# Design review: a minibinder against a DUF306 domain-containing protein

The target is a DUF306 domain-containing protein from Alphaproteobacteria.

Target sequence: MNKKWKRLVLQCLGMGIGLGLLPNHAAAQRAVPLEPSLLEWTWWVTDFNGKTAGSEAPTFLLGDDNKIVTGKTACGTDWWATVTLDFPKIAITDVQATAYDCPHAKDVTKFLTVLESANRFKTSPEGLEILGSNGRRVLLMVSGG

Starting binder sequence: SERAVRHLALFALSLYVEGYDEPDFERGVRRMAPAIIERAGAPPEEMDRAADGLVRLYRELTA

Co-folded model of the target and the binder:
């Protein structure tokens, strides 16, 4: 195991355990706000609204100021929106997109509509999940870096 | 790639904070590493070593 990467891993894990020497998931969760750092990478939407995205996965990226999210649609066109983050809460509003006219256009419309139902996010073994207000998963994403 | 390893570690830390058990933690880390390799172009050997290290560290912390 490379010493440089081991040091990085321990530093990241120490961020979550830093309030105590004991593994206390609830206390660690309160001590370190991890969600903005995770969102500062491009995420690829693999599922939305119960549907598996095809080879043309939309993308999702939090902007540097934590006020805007941007991405590509399944048509390869741009979308963007206003975001408000208050871990674990996320609100996405004012969704905008450039014109899209490709075979996937109906799926693009559904994807853009689903974004405004976002209520909170969490991580799971499947990836990064966005949940609606009823607790149902509306987006599943994998990291692209 | 230091950035790619850091991102995998942040994802793993989030799984740990959420309280997933060892099989679920390992599954998540080992599923995310290939995604980062493919989409970020991270060196596969480096990412595989990082995933192995994260799972081992989880076992040490939860033993």
């Amino acid at each position: 195991m490379n010493k440089k990467w081991k040091r990085l891993v321990l530093q990241c894990l120490g961020m979550g355990i830093g309030l105590g020497l004991l593994p206390n998931h609830a206390a660690a969760q309160r001590a370190v706000p991890l969600e903005p750092s995770l969102l500062e990478w491009t995420w690829w939407v693999t599922d939305f609204n119960g549907k598996t995205a095809g080879s043309e996965a939309p993308t999702f990226l939090l902007g540097d100021d934590n006020k805007i999210v941007t991405g590509k649609t399944a048509c390869g066109t741009d979308w963007w929106a206003t975001v408000t983050l208050d871990f674990p809460k996320i609100a996405i509003t004012d969704v905008q997109a450039t014109a899209y006219d490709c075979p996937h256009a109906k799926d693009v419309t559904k994807f853009l509509t689903v974004l405004e139902s976002a209520n909170r996010f969490k991580t799971s073994p499947e990836g990064l999940e966005i949940l609606g207000s009823n607790g149902r998963r509306v987006l599943l994403m994998v990291s692209g870096g | 790639s230091e950035r790619a390893v850091r991102h995998l570690a942040l994802f793993a830390l989030s799984l740990y904070v959420e309280g997933y058990d060892e099989p679920d933690f390992e599954r998540g880390v080992r599923r995310m590493a290939p995604a980062i390799i493919e989409r970020a172009g991270a060196p596969p050997e480096e990412m595989d070593r990082a995933a192995d290290g994260l799972v081992r560290l989880y076992r040490e912390l939860t033993a």

All structures and outcomes here are computed predictions, untested by experiment.

## Trial 1: F11E, Y16F and E18D

The F11E, Y16F and E18D variant, modelled with the target, is seemingly a far weaker binder than the starting design, which remains the parent sequence. The variant cannot be placed reliably. In the parent, binder F11 rests on target T123 and G127, while Y16 and E18 contribute little contact. Replacing that ring with a charge is the likeliest cause, though it is not tested alone.

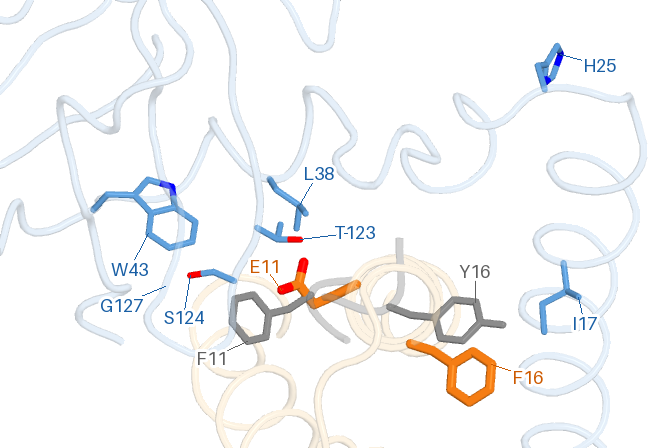
F11E and Y16F near target I17, T123 and G127, with old side chains gray, new ones orange and target residues blue. Here and below, any dashes link polar atoms that lie close in one sampled model; a bond that most other predictions lack is treated as absent in the text.

## Trial 2: Y16F, A40D and R56E

Y16F, A40D and R56E are predicted to leave the binder holding the target less tightly, and are dropped. Binder positions 16 and 56 have no stable partner before or after. The backbone hydrogen bond from binder A40 to target G144 disappears, and binder H7 and L61 lose target W43 and I17, respectively. The added negative charge may unsettle the fit beyond the changed sites.

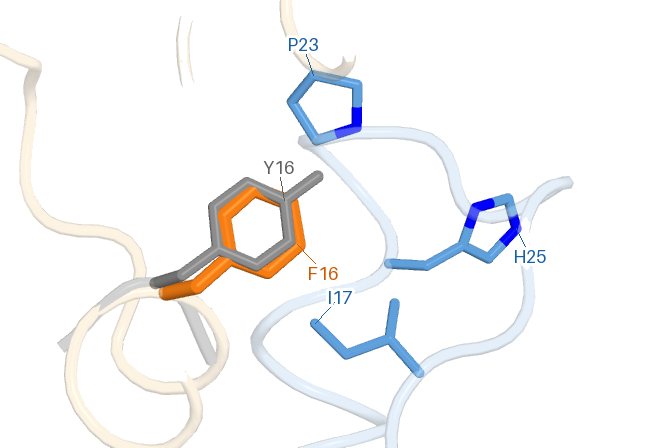
Y16F, with target I17, P23 and H25.

## Trial 3: A4L, A50F and L57I

With A4L, A50F and L57I, the modelled complex seems about as tightly bound as before. Binder F50 keeps target W5, I57 keeps target L13, and both reach target V9, while binder L4 only grazes target G145. The backbone bond to target G144 is lost, perhaps offsetting the extra hydrophobic contact. The parent sequence stays.

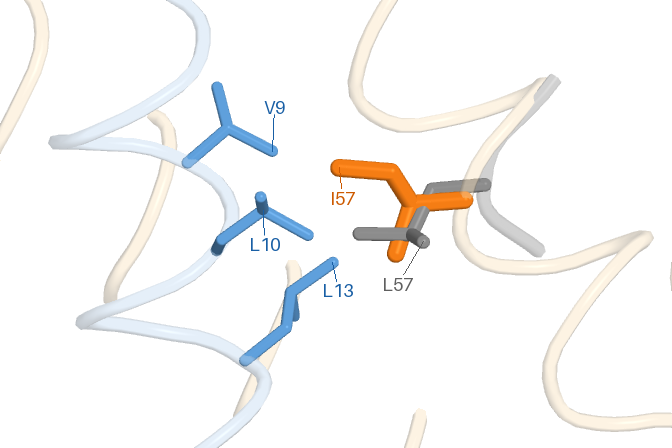
L57I, with target V9, L10 and L13.

## Trial 4: A50R

As a result of A50R, predicted affinity decreases, and alanine stays. The arginine still lies against target W5, but the binder moves, losing its contacts from H7, A40 and L61 to target W43, G144 and I17, respectively. Since phenylalanine is tolerated here in trial 3, charge seems a more likely problem than bulk.

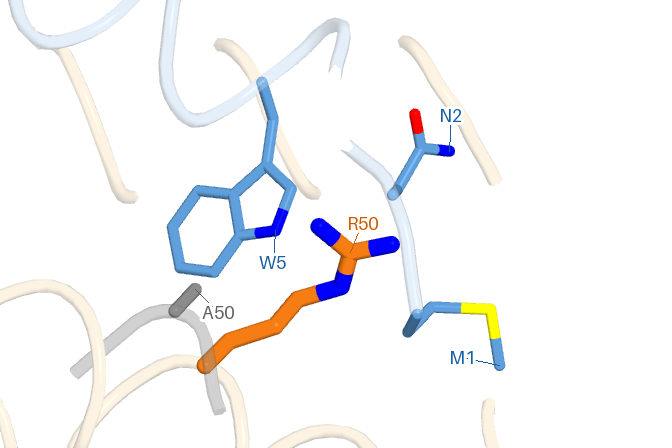
A50R, with target M1, N2 and W5.

## Trial 5: D24N

The D24N variant, modelled in the complex, is seemingly no different as a binder and is not kept. Either side chain sits against target P125, suggesting that this contact needs no charge. Elsewhere, binder R3 loses target W41, and binder H7 trades target L38 and W43 for G145, at no evident net cost.

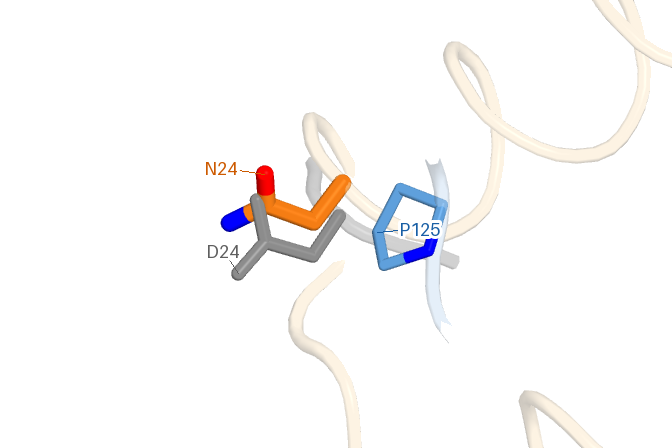
D24N, with target P125.

## Trial 6: S14G

S14G is expected to leave the binder attached about as tightly, so the parent sequence stands. Glycine gives up the serine's hydrogen bond to target T123, and binder Y20 loses its bond to that residue's backbone. Binder E18 settles against T123, which may compensate.

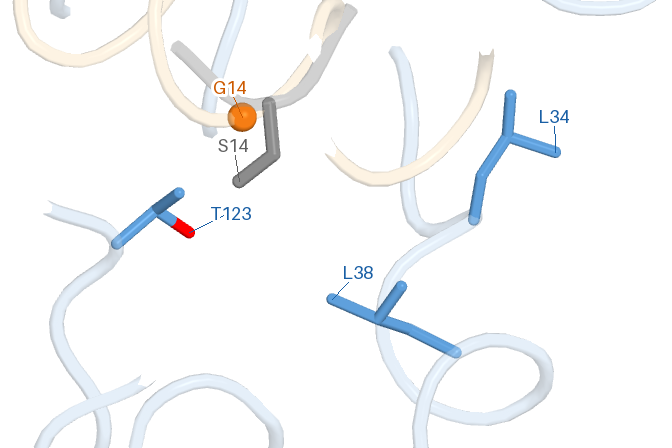
S14G, with target L34, L38 and T123.

## Trial 7: R3K, L15F and Y16R

With R3K, L15F and Y16R, the predicted complex seems far more loosely bound, and none is retained. No dependable binding arrangement emerges. In the parent sequence, R3 meets target W41, L15 fits against target T123, S124 and P125, and Y16 has no lasting contact. A rigid phenyl ring may not fit the leucine's space, but the other changes could share the blame.

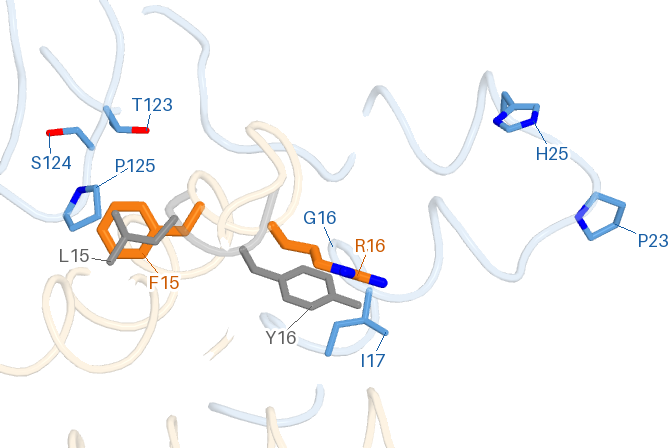
L15F and Y16R, with target I17, T123, S124 and P125.

## Trial 8: I36V, R39I and L57K

Following I36V, R39I and L57K, computed affinity falls, and the parent sequence is unchanged. The binder shifts: V36 gains contact with target S143 and G144, while I39 keeps target W44 but loses G144. Binder K57 leaves target L13 for G20 and L21, and binder L61 loses target I17. Lysine plausibly suits this hydrophobic stretch less well than leucine or isoleucine.

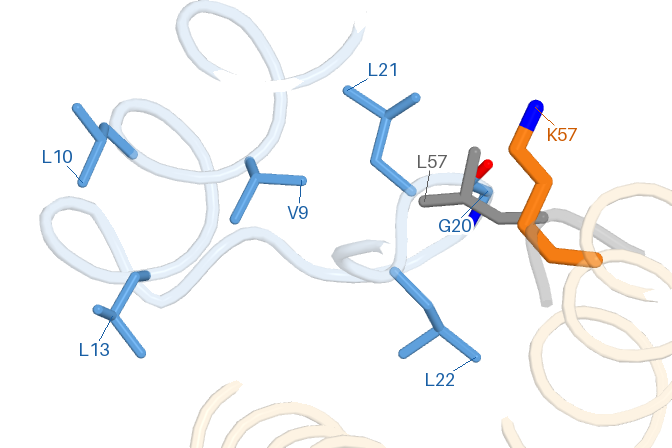
L57K, with target L13, G20 and L21.

## Trial 9: V5H, F11L and R27E

Modelled with the target, the V5H, F11L and R27E variant appears a much weaker binder and is discarded. Its placement is too uncertain to show new contacts. All three original residues touch the target: V5 at W5, F11 at T123 and G127, and R27 at P125. Leucine may be a poor substitute for the flat ring at position 11, although that effect is not isolated.

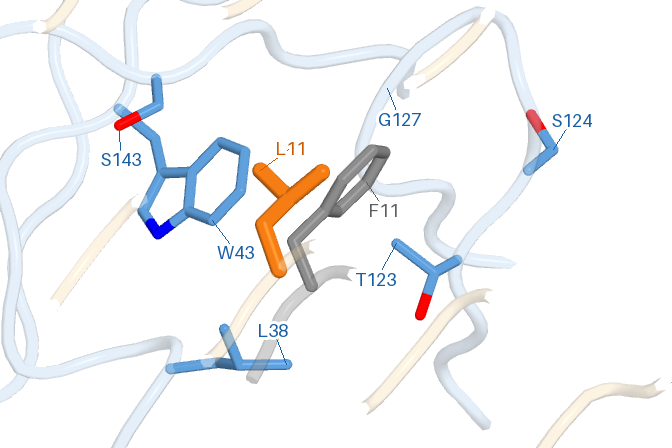
F11L, with target W43, T123 and G127.

## Trial 10: A35S

A35S is predicted to make the binder hold the target more tightly, and this variant becomes the parent sequence. Serine, in the binder's second helix, preserves alanine's contact with target V142 and adds a hydrogen bond to the backbone of target S143. The gain probably comes from a small hydroxyl satisfying a polar group on the target strand without crowding it.

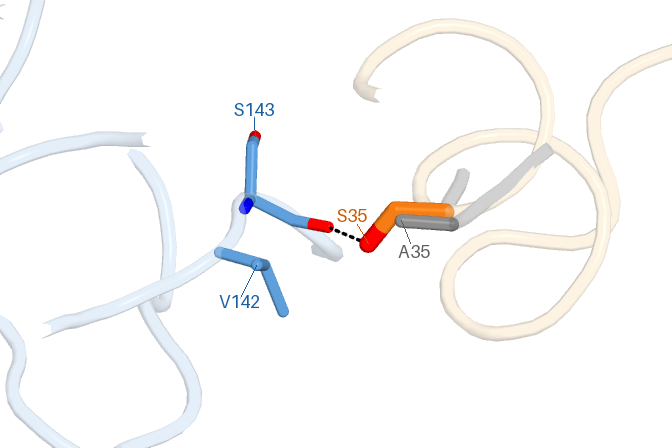
A35S, with target V142 and S143.

## Trial 11: Y16F, S35N and E38L

With Y16F, S35N and E38L, the modelled complex seems more loosely bound, and the changes are dropped. Binder N35 still touches target V142 but lacks the bond to S143, and binder M32 loses target W43. Binder positions 16 and 38 remain without stable partners. A new salt bridge from binder E2 to target K4 does not rescue the variant, which fits the idea that serine's hydrogen bond matters.

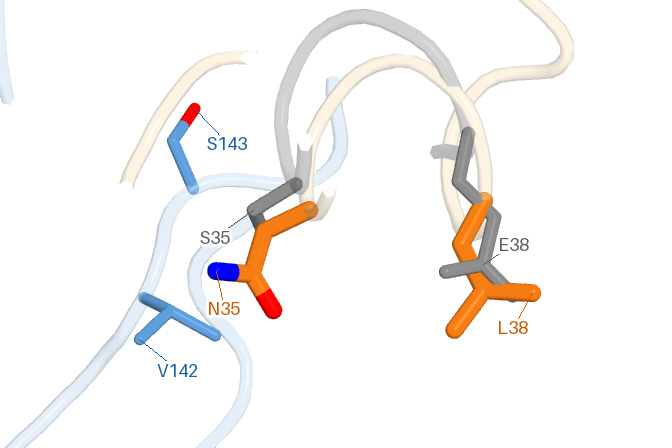
S35N and E38L, with target V142 and S143.

## Trial 12: L10F, Y16H and R27V

As a result of L10F, Y16H and R27V, predicted affinity decreases, so the parent sequence stays. Binder F10 gains target C12 and S37, and binder H16 gains target I17 and G20. However, binder V27 scarcely reaches target P125, and Y20 loses its bond to the target T123 backbone. That bond is dispensable in trial 6, so the contacts give no clear explanation.

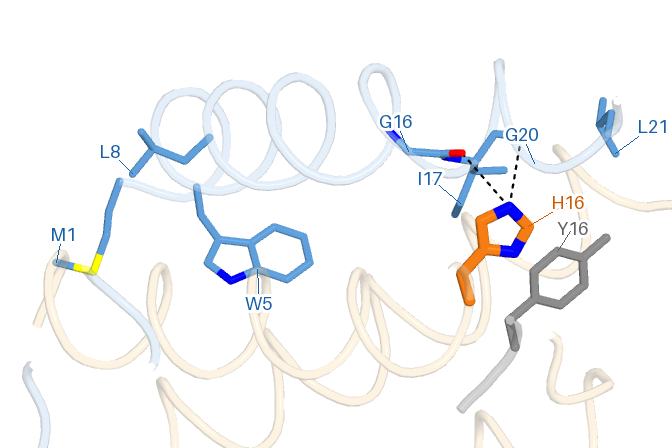
Y16H, with target G16, I17 and G20.

## Trial 13: L13R, V17L and P23A

The L13R, V17L and P23A variant is, as modelled, seemingly a stronger binder and becomes the parent sequence. The binder repositions, bringing L17 against target P33 and its own L10 against target E35. Binder R13 gives up leucine's contact with target L34 and only brushes the surface, while position 23 still has no stable contact. A better seat along this target loop may explain the gain, but no single change can be credited.

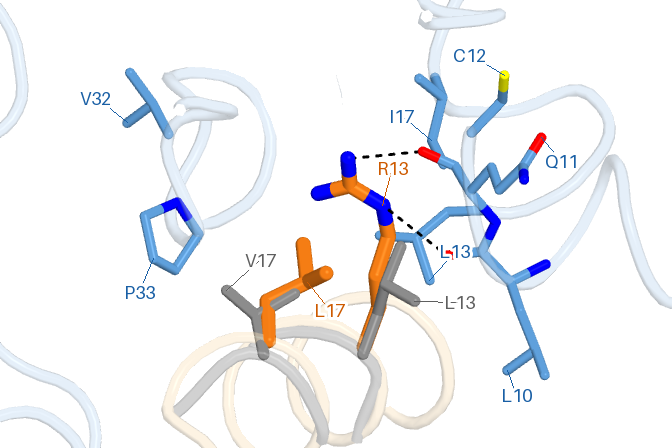
L13R and V17L, with target C12, L13, V32 and P33.

## Trial 14: F11N, L15Q and R39M

F11N, L15Q and R39M are expected to leave the binder far less tightly attached, and are rejected. The variant finds no trustworthy position. Polar amides replace the hydrophobic side chains covering target T123 to P125 and G127, and methionine replaces the arginine against target W44 and G144. Losing that hydrophobic cover is a plausible cause, consistent with trials 1, 7 and 9, which also alter it.

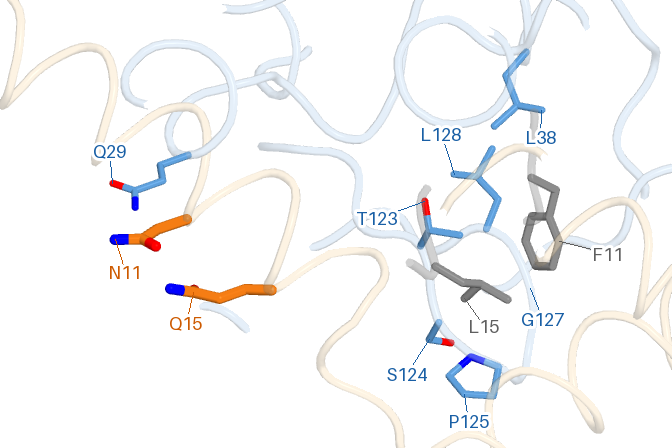
F11N and L15Q overlaid on the parent's pose, with target T123, P125 and G127.

## Trial 15: R3Y, R31F and R39I

With R3Y, R31F and R39I, the computed complex seems much more loosely bound, and the arginines stay. Binder Y3 keeps target W41, but F31 cannot make arginine's hydrogen bond to the target E126 backbone. The binder shifts, I39 exchanges target W44 for W41, and binder S35 no longer rests on target V142. These sites may prefer long, flexible, polar side chains to added hydrophobic surface.

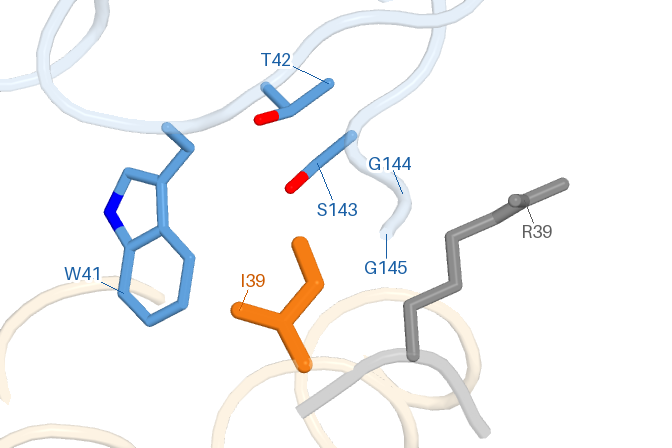
R39I, with the parent binder overlaid on the new pose, beside target W41, S143 and G144.

## Trial 16: S14L, G28Y and R31N

After S14L, G28Y and R31N, predicted affinity drops sharply, and the parent sequence is retained. Binder Y28 gains contact with target P125 and G127, including a backbone hydrogen bond to P125. But in the shifted complex, binder L14 leaves target T123 for V32, N31 loses target E126, and L15 loses target P125. Bulk at two formerly small positions may push the binder out of place.

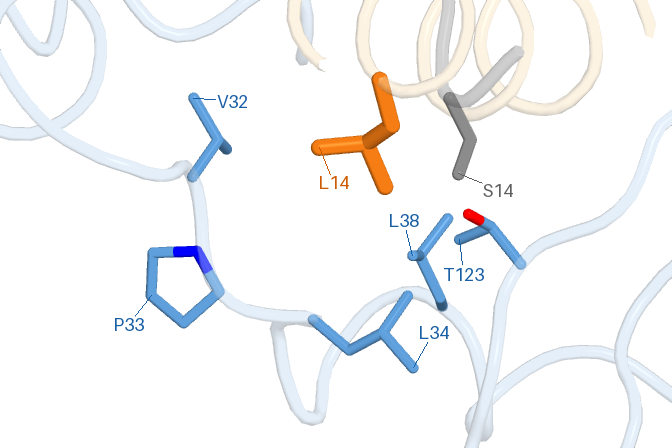
S14L, with target V32, L34 and T123.

## Trial 17: A4P, P34D and E38R

The A4P, P34D and E38R variant, modelled with the target, is seemingly a stronger binder and is carried forward. Binder P4 lies against target W41, which alanine only skims, and proline rings often pair well with aromatic faces. Binder D34 and R38 make no stable contact, though binder E18 gains target T123 and R39 gains target V142. The benefit could come from P4, indirect effects on the second helix, or both.

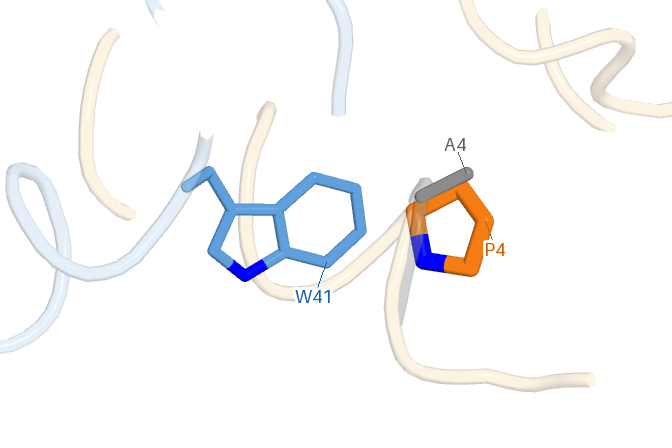
A4P, with target W41.

## The design with A4P, L13R, V17L, P23A, P34D, A35S and E38R

The best design combines trials 10, 13 and 17. It is predicted to bind far better than the start, through a confidently modelled interface.

Final sequence: SERPVRHLALFARSLYLEGYDEADFERGVRRMADSIIRRAGAPPEEMDRAADGLVRLYRELTA

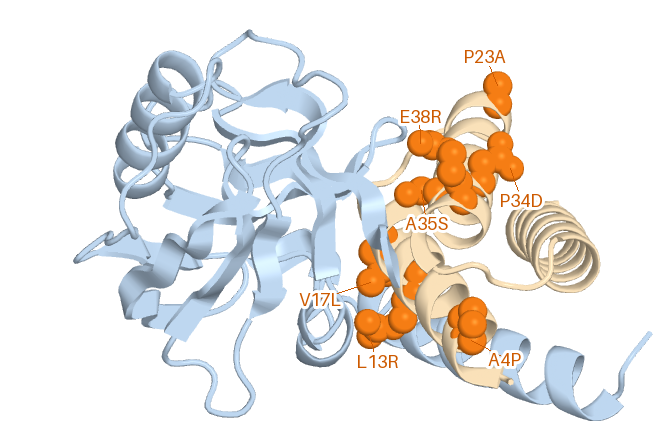
The whole final complex, with the target pale blue, the binder pale orange and side chains that differ from the start as orange spheres.

## What this target wants from a binder

The predictions favor an aromatic F11 and an aliphatic L15 over the target's T123 to G127 segment. Every trial altering either fares far worse, although always alongside other changes. Nearby, they favor a small residue at binder position 14 and an R31 that can hydrogen bond to the target E126 backbone.

Along target V142 to G144, the clearest preference is serine at binder position 35, the only gain traced to a single change. Binder H7, M32 and R39 also line this strand, while R3 and P4 cover target W41. The final model adds salt bridges from binder R13 to target E35 and from binder E18 to target K122.

Against the target helix spanning W5 to I17, the predictions favor nonpolar side chains at binder positions 5, 50, 54, 57 and 61. They argue against positive charge at position 50 and, less directly, against lysine at 57, bulk at 14 and 28 together, and replacing R3, R31 and R39 with hydrophobic residues at once. Extra contacts often bring no predicted benefit when established ones are displaced.